The target was the acyl-coenzyme A thioesterase THEM4 from the bacterial division WOR-3.

Target sequence: MPVKNSGNCFACGPNNEHGLRLDIRPNTEGVEFVFTPPARFQGWDGIVHGGIVSTLLDELIAWACSDRGFEAVTGELVVRFRKPLPVGRPVRGIGRIVREKGRLLVGESRLLDEAGETIAEAGGKMMKA

Starting nanobody, numbered sequentially rather than by an antibody scheme: QVQLVESGGGLVQAGDSLRLSCAASGLTFSDYKMGWFRQAPGREREFVASISWRGASSYGTDSVKGRFAISRDNAKNTMYLQMNSLKPEDTAVYYCAAGRSRSGSGNYDYWGQGTQVTVSS

Folding the sequences together gives this model.
């Protein structure tokens, strides 16, 4: 199923003025970003909303698919939240594909705080479009 | 300022090969996905091929996939399109593009001026 991207993606789209506008870059095994979440993305005061955390983790896996040359849609995302992500502090995201079989790409992603400790992590089952 | 400069176009006969080059400057080339698009007169711009920063390629149609090969040399800040078994329907202006979108055919931030490829029967 073909998909289209006009630059309005909530996570990485440069044309979405209300989005995260993540700056995704390559690393040795996949992709990464550094992002400082502004307060407008909070859930409880001072704490990034869990849905935003999940969006960050999902986007890393989606970009890892693109790094392999594939446009993919999320079929399943399993998120484990380890500790709160404070607004206003930089977070490093990393993502990679760990398995590819037919139309399925299995990815992993993780958010790290400034000390390198895991804030949250995800596994995803992505379906090639 | 970012510049993308295509070269290698020209007039050839059906069945010939051409190799297009796209020289990039003003950006960190290895951080960008690169793409080739083409536009024939009276038609919309068409996605031809893309190559991820890691070298994974994607092609627009099955006809192109079997005849064209995209590649990149990050040390030279250059992308290439090897076009084999050229057909008159490949006649178009070919554009290189650079972007930071997940989609191979998606948004591109920078575009070259284009190089003409004309394939006569």
């Amino acid at each position: 199923m073909p998909v289209k991207n006009s630059g309005n993606c909530f996570a990485c789209g440069p044309n979405n003025e209300h989005g995260l506008r993540l700056d995704i870059r390559p690393n040795t095994e996949g992709v990464e970003f550094v992002f400082t979440p502004p307060a407008r993305f909070q859930g409880w005061d001072g704490i990034v909303h869990g849905g935003i955390v999940s969006t960050l983790l999902d986007e890393l896996i989606a970009w890892a698919c693109s790094d392999r040359g594939f446009e993919a849609v999320t079929g399943e995302l399993v998120v484990r939240f380890r500790k709160p992500l404070p607004v206003g502090r930089p977070v490093r995201g990393i993502g990679r594909i760990v398995r590819e079989k037919g139309r399925l790409l299995v990815g992993e992603s993780r958010l790290l705080d400034e000390a390198g400790e895991t804030i949250a992590e995800a596994g995803g089952k992505m379906m090639k479009a | 300022q970012v510049q993308l400069v295509e070269s290698g176009g020209g007039l050839v006969q059906a069945g010939d090969s051409l190799r297009l080059s796209c020289a990039a400057s003003g950006l960190t080339f290895s951080d960008y996905k690169m793409g080739w698009f083409r536009q024939a007169p009276g038609r919309e711009r068409e996605f031809v091929a893309s190559i991820s920063w890691r070298g994974a390629s994607s092609y627009g149609t099955d006809s192109v996939k079997g005849r064209f090969a995209i590649s990149r040399d990050n040390a030279k800040n250059t992308m290439y399109l090897q076009m084999n078994s050229l057909k008159p329907e490949d006649t178009a202006v070919y554009y290189c593009a650079a972007g930071r979108s997940r989609s191979g055919s998606g948004n591109y931030d920078y575009w070259g001026q284009g190089t003409q490829v004309t394939v006569s029967s």

Binding was never measured; every structure and outcome described here is a computed prediction.

## Candidate 1: positions 31, 56 and 101

The nanobody with tryptophan in place of Asp31, phenylalanine in place of Ala56 and threonine in place of Ser101 was predicted to gain affinity. In CDR1, Trp31 traded a salt bridge to target Arg25 for packing against Arg25 and Pro26, both good partners for a flat ring. In CDR2, alanine had reached only target Arg68, whereas Phe56 covered Asp67 through Gly69. In CDR3, Thr101 exchanged a hydrogen bond to target Asn5 for contact with Pro14.

Elsewhere, binder Asn107 gained a backbone hydrogen bond to target Asn5, while binder Ser52 and Arg54 let go of target Asp67 and Thr28, respectively. The added aromatic surface may have outweighed the losses, though no edit could be credited alone. This candidate became the parent.

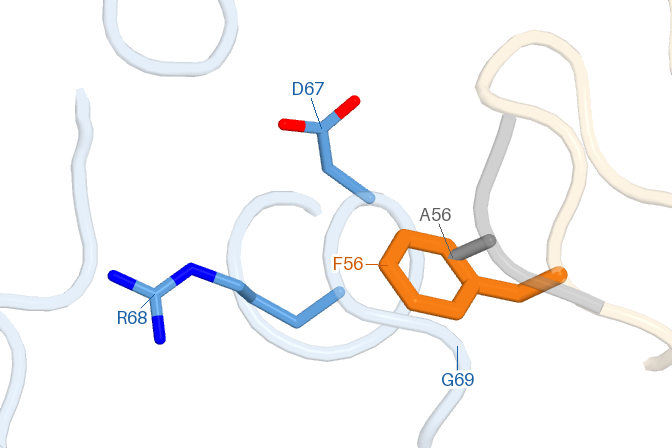
Phenylalanine (orange) in place of binder Ala56 (gray), beside target Asp67, Arg68 and Gly69 (blue). Dashes in these pictures mark polar contacts in a single prediction; the text counts only contacts that most of the models share.

## Candidate 2: positions 101, 102 and 106

With asparagine in place of Thr101, threonine in place of Arg102 and glutamine in place of Gly106, all in CDR3, the binder's predicted hold loosened sharply. The variant could not be placed reliably. In the parent, Arg102 had formed a salt bridge with target Glu59 while lying against Ala62, Trp63 and Ser66. Threonine has neither that reach nor that charge, making it the likeliest culprit. The parent was kept.

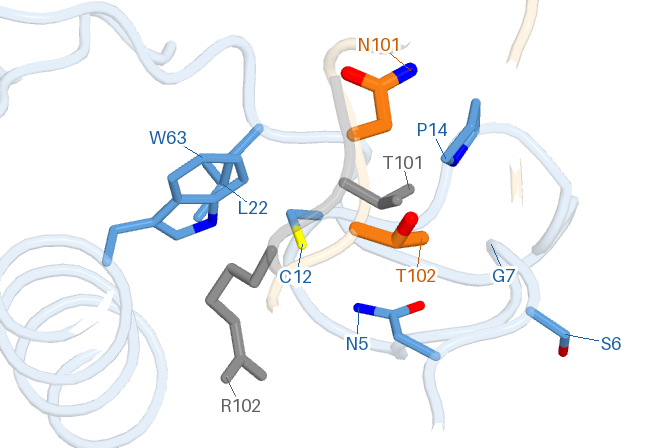
Threonine in place of Arg102 and asparagine in place of Thr101, overlaid on the parent's pose near target Asn5, Pro14 and Trp63.

## Candidate 3: positions 33 and 105

The variant with arginine in place of Lys33 and glutamine in place of Ser105 was modelled as a stronger binder than the parent. Neither old residue had made a steady contact. Arg33, in CDR1, now only grazed target Ser66, and Gln105, in CDR3, brushed target Asn5, while binder Thr101 slipped off target Pro14. These contacts did not explain the gain. Both edits were carried forward.

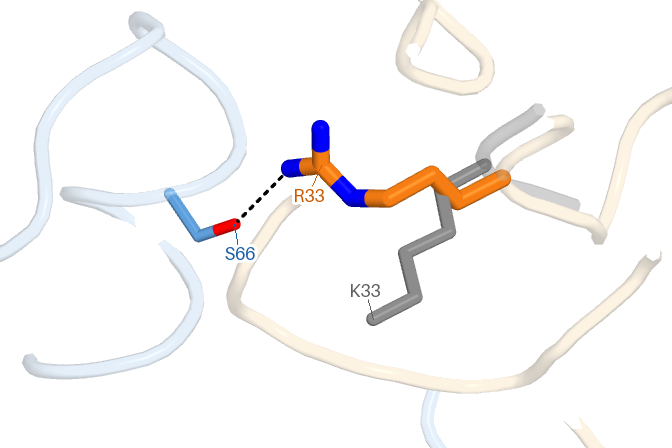
Arginine in place of binder Lys33, beside target Ser66.

## Candidate 4: positions 53, 100 and 106

Valine in place of Trp53, lysine in place of Arg100 and leucine in place of Gly106 made the binder far less sticky in the prediction, with no dependable pose. In CDR2, Trp53 had nestled among target Ile24, Arg25, Pro26, Val31 and Trp63 and hydrogen-bonded to Asp67. Valine could hardly fill that space, and its side chain donates no hydrogen bond. In CDR3, lysine kept the charge of Arg100 but perhaps not its ability to engage target Asp23 and the Ile24 backbone together. The edits were dropped.

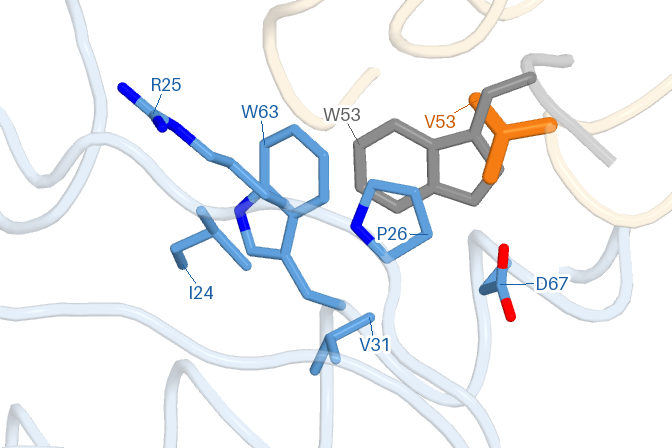
Valine in place of binder Trp53, among target Ile24, Arg25, Pro26, Val31, Trp63 and Asp67.

## Candidate 5: positions 103 and 109

The candidate with glycine in place of Ser103 and arginine in place of Asp109, both in CDR3, gained predicted affinity and became the parent. Gly103 gave up serine's hydrogen bond to target Glu71, and Arg109 found no steady partner where aspartate had skimmed target Pro14.

The benefit was probably indirect. Binder Arg33 now formed a salt bridge with target Glu71, and binder Thr101 and the Arg102 backbone hydrogen-bonded to target Asn5, although Arg102 lost its contact with target Ala62 and its backbone bond to Ser66. Glycine may have let the loop resettle, but its effect was not separated from the charge reversal.

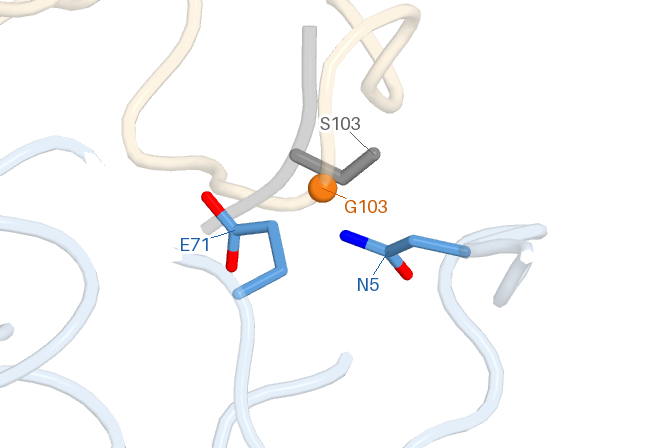
Glycine in place of binder Ser103, with target Asn5 and Glu71.

## Candidate 6: positions 100, 102 and 107

With threonine in place of Arg100, serine in place of Arg102 and leucine in place of Asn107, the computed hold slackened greatly, and the parent stood. No trustworthy pose emerged. The parent's Arg102 had paired with target Glu59 and Glu71, and its Arg100 had rested against target Asp23, so short neutral side chains presumably suited this acidic surface poorly. Leucine also lacked the amide of Asn107, a CDR3 residue that had hydrogen-bonded to the target's Ser6 backbone.

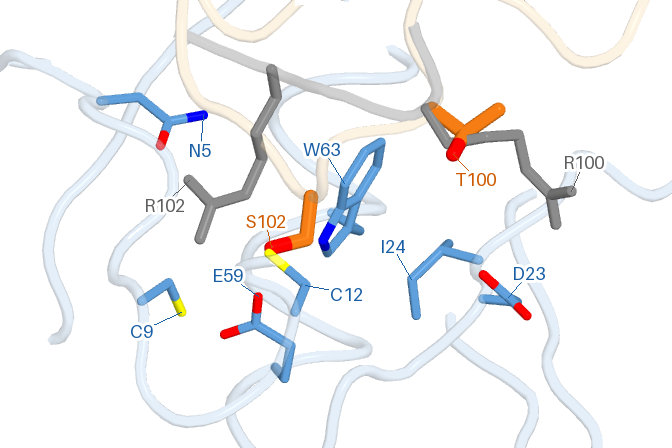
Serine in place of Arg102 and threonine in place of Arg100, overlaid on the parent's pose near target Asp23, Ile24, Glu59 and Trp63.

## Candidate 7: positions 100 and 107

Set against the parent, the variant with threonine in place of Arg100 and aspartate in place of Asn107 was a much weaker predicted binder and was discarded. Its placement was uncertain even with Arg102 intact. Threonine was probably too short to reach the backbone of target Ile24, and aspartate, unlike asparagine, could not donate a side-chain hydrogen bond near target Ser6.

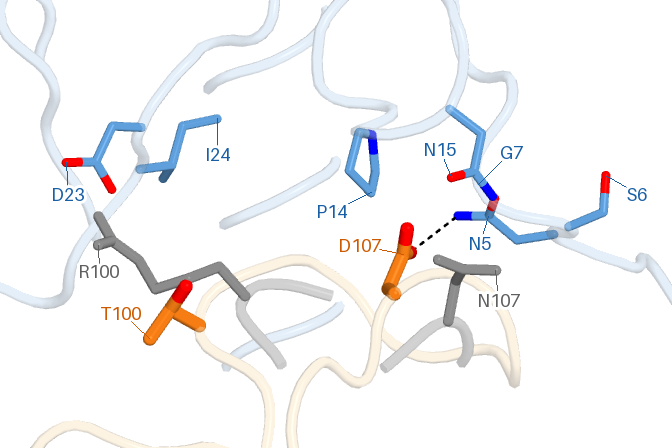
Aspartate in place of Asn107 and threonine in place of Arg100, with target Ser6, Gly7, Asp23 and Ile24.

## Candidate 8: positions 56 and 104

Lysine in place of Phe56 and leucine in place of Gly104 left the modelled binder much less sticky. Lys56 still lay against target Arg68 but lost Gly69, and it brought a positive charge beside another. In CDR3, Leu104 pressed against target Glu71 and hydrogen-bonded to it through the backbone, where glycine had hardly made contact. However, binder Arg33 and Arg102 both lost their salt bridges to that glutamate, suggesting that the new bulk displaced better partners. Neither edit was kept.

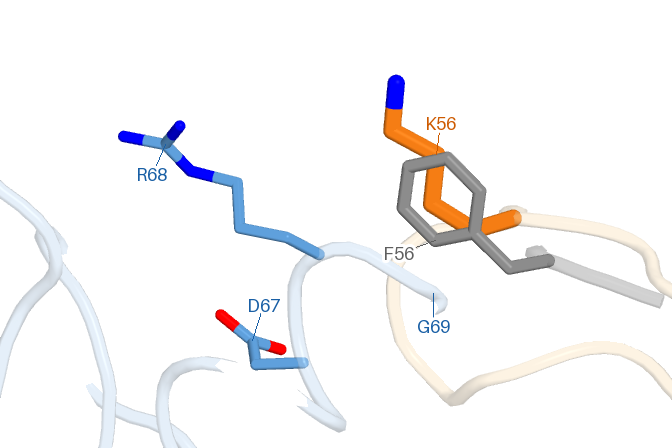
Lysine in place of binder Phe56, beside target Asp67, Arg68 and Gly69.

## Candidate 9: positions 54 and 56

The variant with methionine in place of Arg54 and glutamine in place of Phe56 was expected to lose much of the parent's affinity and was set aside. It had no well-defined pose. In CDR2, Arg54 had formed a salt bridge with target Asp67 and hydrogen-bonded to the backbone of Asn27 and Gly30. Methionine's side chain can do neither, and glutamine probably covered target Arg68 and Gly69 less well than a ring.

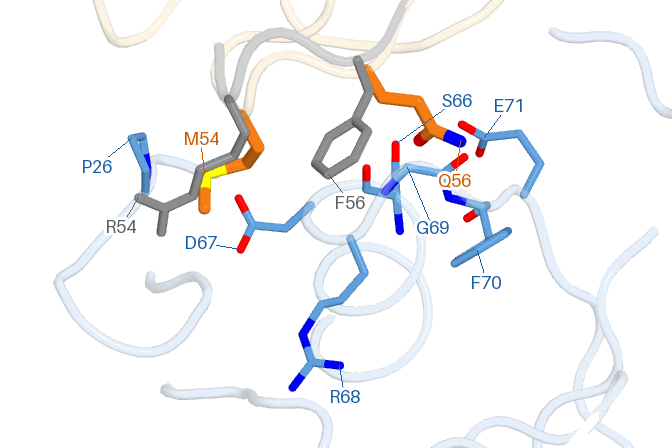
Methionine in place of Arg54 and glutamine in place of Phe56, overlaid on the parent's pose near target Pro26, Asp67, Arg68 and Gly69.

## Candidate 10: positions 101 and 104

With glycine in place of Thr101 and serine in place of Gly104, the predicted grip weakened severely. Gly101 lost the hydrogen bond to target Asn5 and merely brushed Trp63. Ser104 stayed at the fringe of target Glu71, yet the salt bridges to it from binder Arg33 and Arg102 vanished again. That network may depend on glycine at 104, although the position was not edited alone. The parent remained.

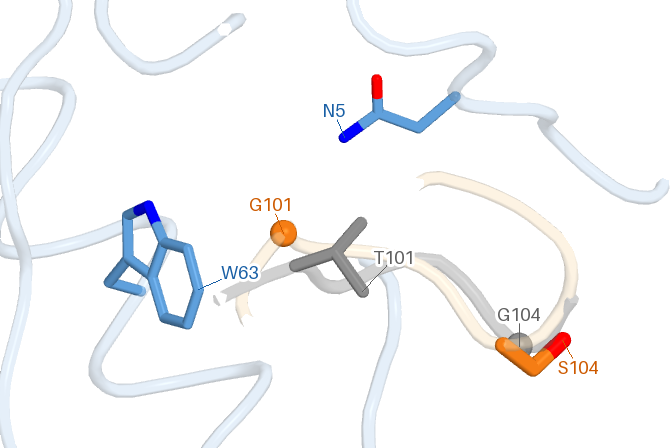
Glycine in place of Thr101 and serine in place of Gly104, with target Asn5 and Trp63.

## Candidate 11: positions 56 and 100

Serine in place of Phe56 and glycine in place of Arg100 gave a far weaker computed binder, which did not replace the parent. The complex was too uncertain to read. Removing the ring from target Arg68 and Gly69 and the arginine from target Asp23 and Ile24 probably weakened the footing of CDR2 and CDR3 at once.

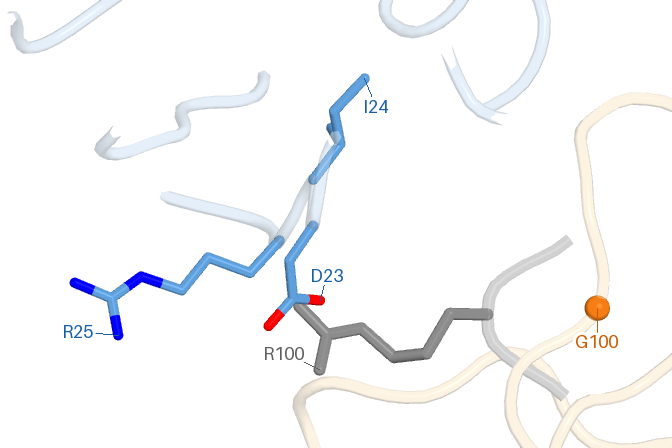
Glycine in place of binder Arg100, beside target Asp23, Ile24 and Arg25.

## Candidate 12: positions 100 and 107

Threonine in place of Arg100 and leucine in place of Asn107 were predicted to make the binder far less sticky, and were not retained. Thr100 abandoned target Asp23 and Ile24 and only grazed Trp63. Leu107 settled against target Gly7 and Pro14 but lost the Ser6 hydrogen bond. The disturbance spread: binder Arg33 lost its salt bridge, Thr101 its hydrogen bond, and Trp53 its contact with target Ile24. Still, a pose survived, unlike in candidate 6, which differed only by serine at 102. That suggested Arg102 helped to seat the binder.

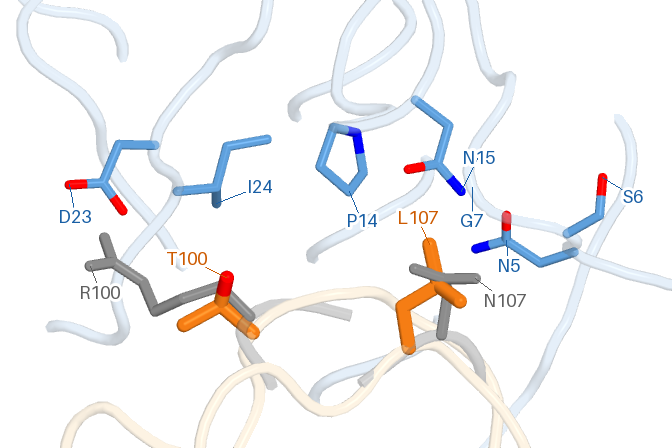
Leucine in place of Asn107 and threonine in place of Arg100, with target Ser6, Gly7, Pro14, Asp23 and Ile24.

## Candidate 13: Leu100 and Asn102

The candidate with leucine in place of Arg100 and asparagine in place of Arg102 lost a great deal of predicted affinity, leaving the parent in place. It could not be positioned with confidence. Leucine's side chain cannot hydrogen-bond to target Ile24, and asparagine cannot form salt bridges with target Glu59 and Glu71; either could have contributed.

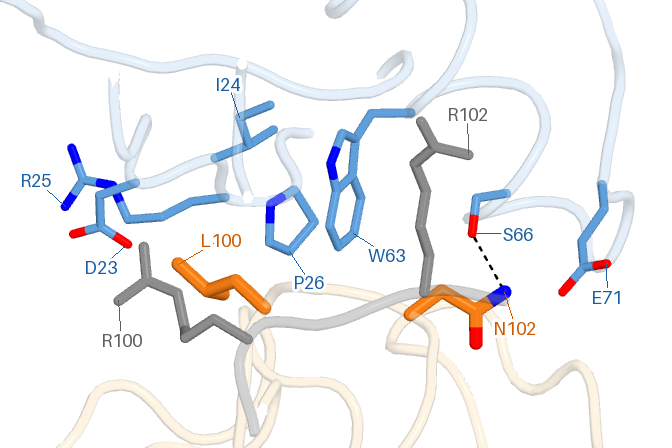
Leucine in place of Arg100 and asparagine in place of Arg102, with target Asp23, Ile24, Trp63 and Glu71.

## Candidate 14: Leu100 and Phe102

With leucine in place of Arg100 and phenylalanine in place of Arg102, the modelled hold loosened drastically, and the edits were rejected. A ring might in principle lie against target Trp63 as arginine had, but no reliable pose supported that. Hydrophobic bulk apparently could not stand in for the two charged groups.

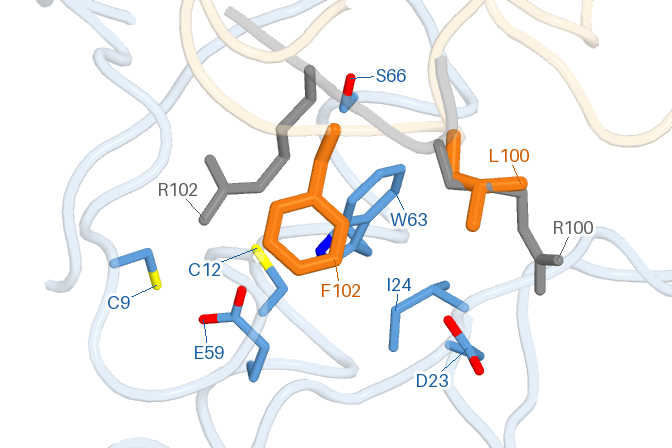
Phenylalanine in place of Arg102 and leucine in place of Arg100, overlaid on the parent's pose near target Asp23, Glu59 and Trp63.

## Candidate 15: Asn100 and His102

The variant with asparagine in place of Arg100 and histidine in place of Arg102 was predicted to bind far more weakly than the parent, which was kept. Its pose was unresolved. Both side chains can donate hydrogen bonds, but being shorter than arginine and largely neutral, they probably matched target Asp23, Glu59 and Glu71 poorly.

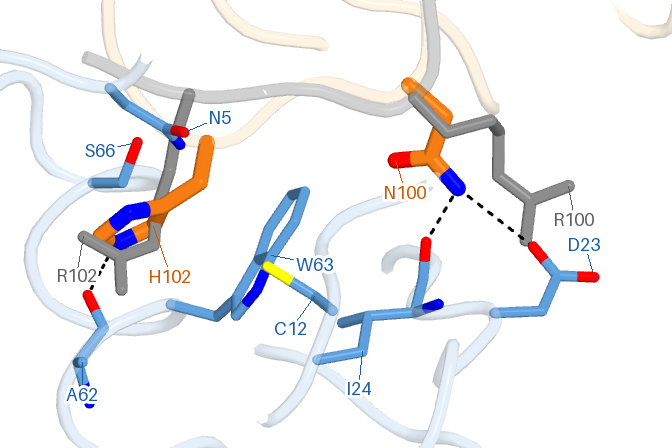
Histidine in place of Arg102 and asparagine in place of Arg100, with target Asp23, Ile24, Trp63 and Ser66.

## What the predictions favored

The best design was candidate 5, carrying Trp31, Arg33, Phe56, Thr101, Gly103, Gln105 and Arg109. It was predicted to bind far better than the starting nanobody, with moderate confidence in its interface.

Final sequence: QVQLVESGGGLVQAGDSLRLSCAASGLTFSWYRMGWFRQAPGREREFVASISWRGFSSYGTDSVKGRFAISRDNAKNTMYLQMNSLKPEDTAVYYCAAGRTRGGQGNYRYWGQGTQVTVSS

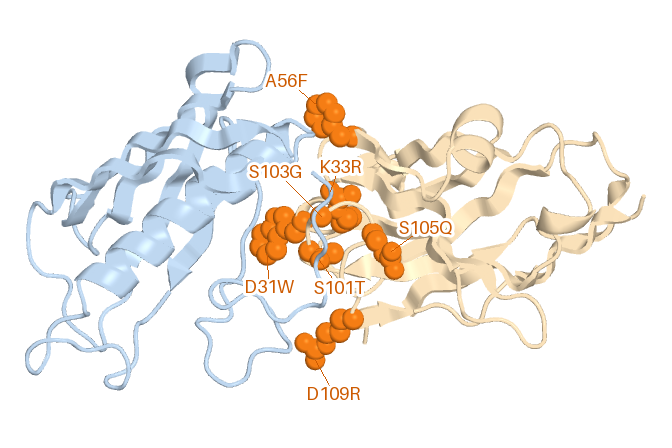
The final complex, with the target pale blue, the binder pale orange and side chains that differ from the start as orange spheres.

The predictions favored arginines facing the target's acidic residues: binder position 33 toward Glu71, 54 toward Asp67, 100 toward Asp23 and the Ile24 backbone, and 102 toward Glu59 and Glu71. They also favored broad aromatic side chains, with binder Trp53 between target Pro26, Val31 and Trp63, binder Trp31 over target Arg25 and Pro26, and binder Phe56 over target Arg68 and Gly69. Polar residues at binder positions 101 and 107 supplied hydrogen bonds to target Asn5 and Ser6, while glycines at 103 and 104 seemed to leave room for the salt bridges.

Because edits always came in groups, these individual preferences remained inferences. The changes to avoid, on these predictions, were replacing the binder's arginines at 54, 100 or 102, removing its rings at 53 or 56, giving up its amide at 107, and adding a side chain at 104.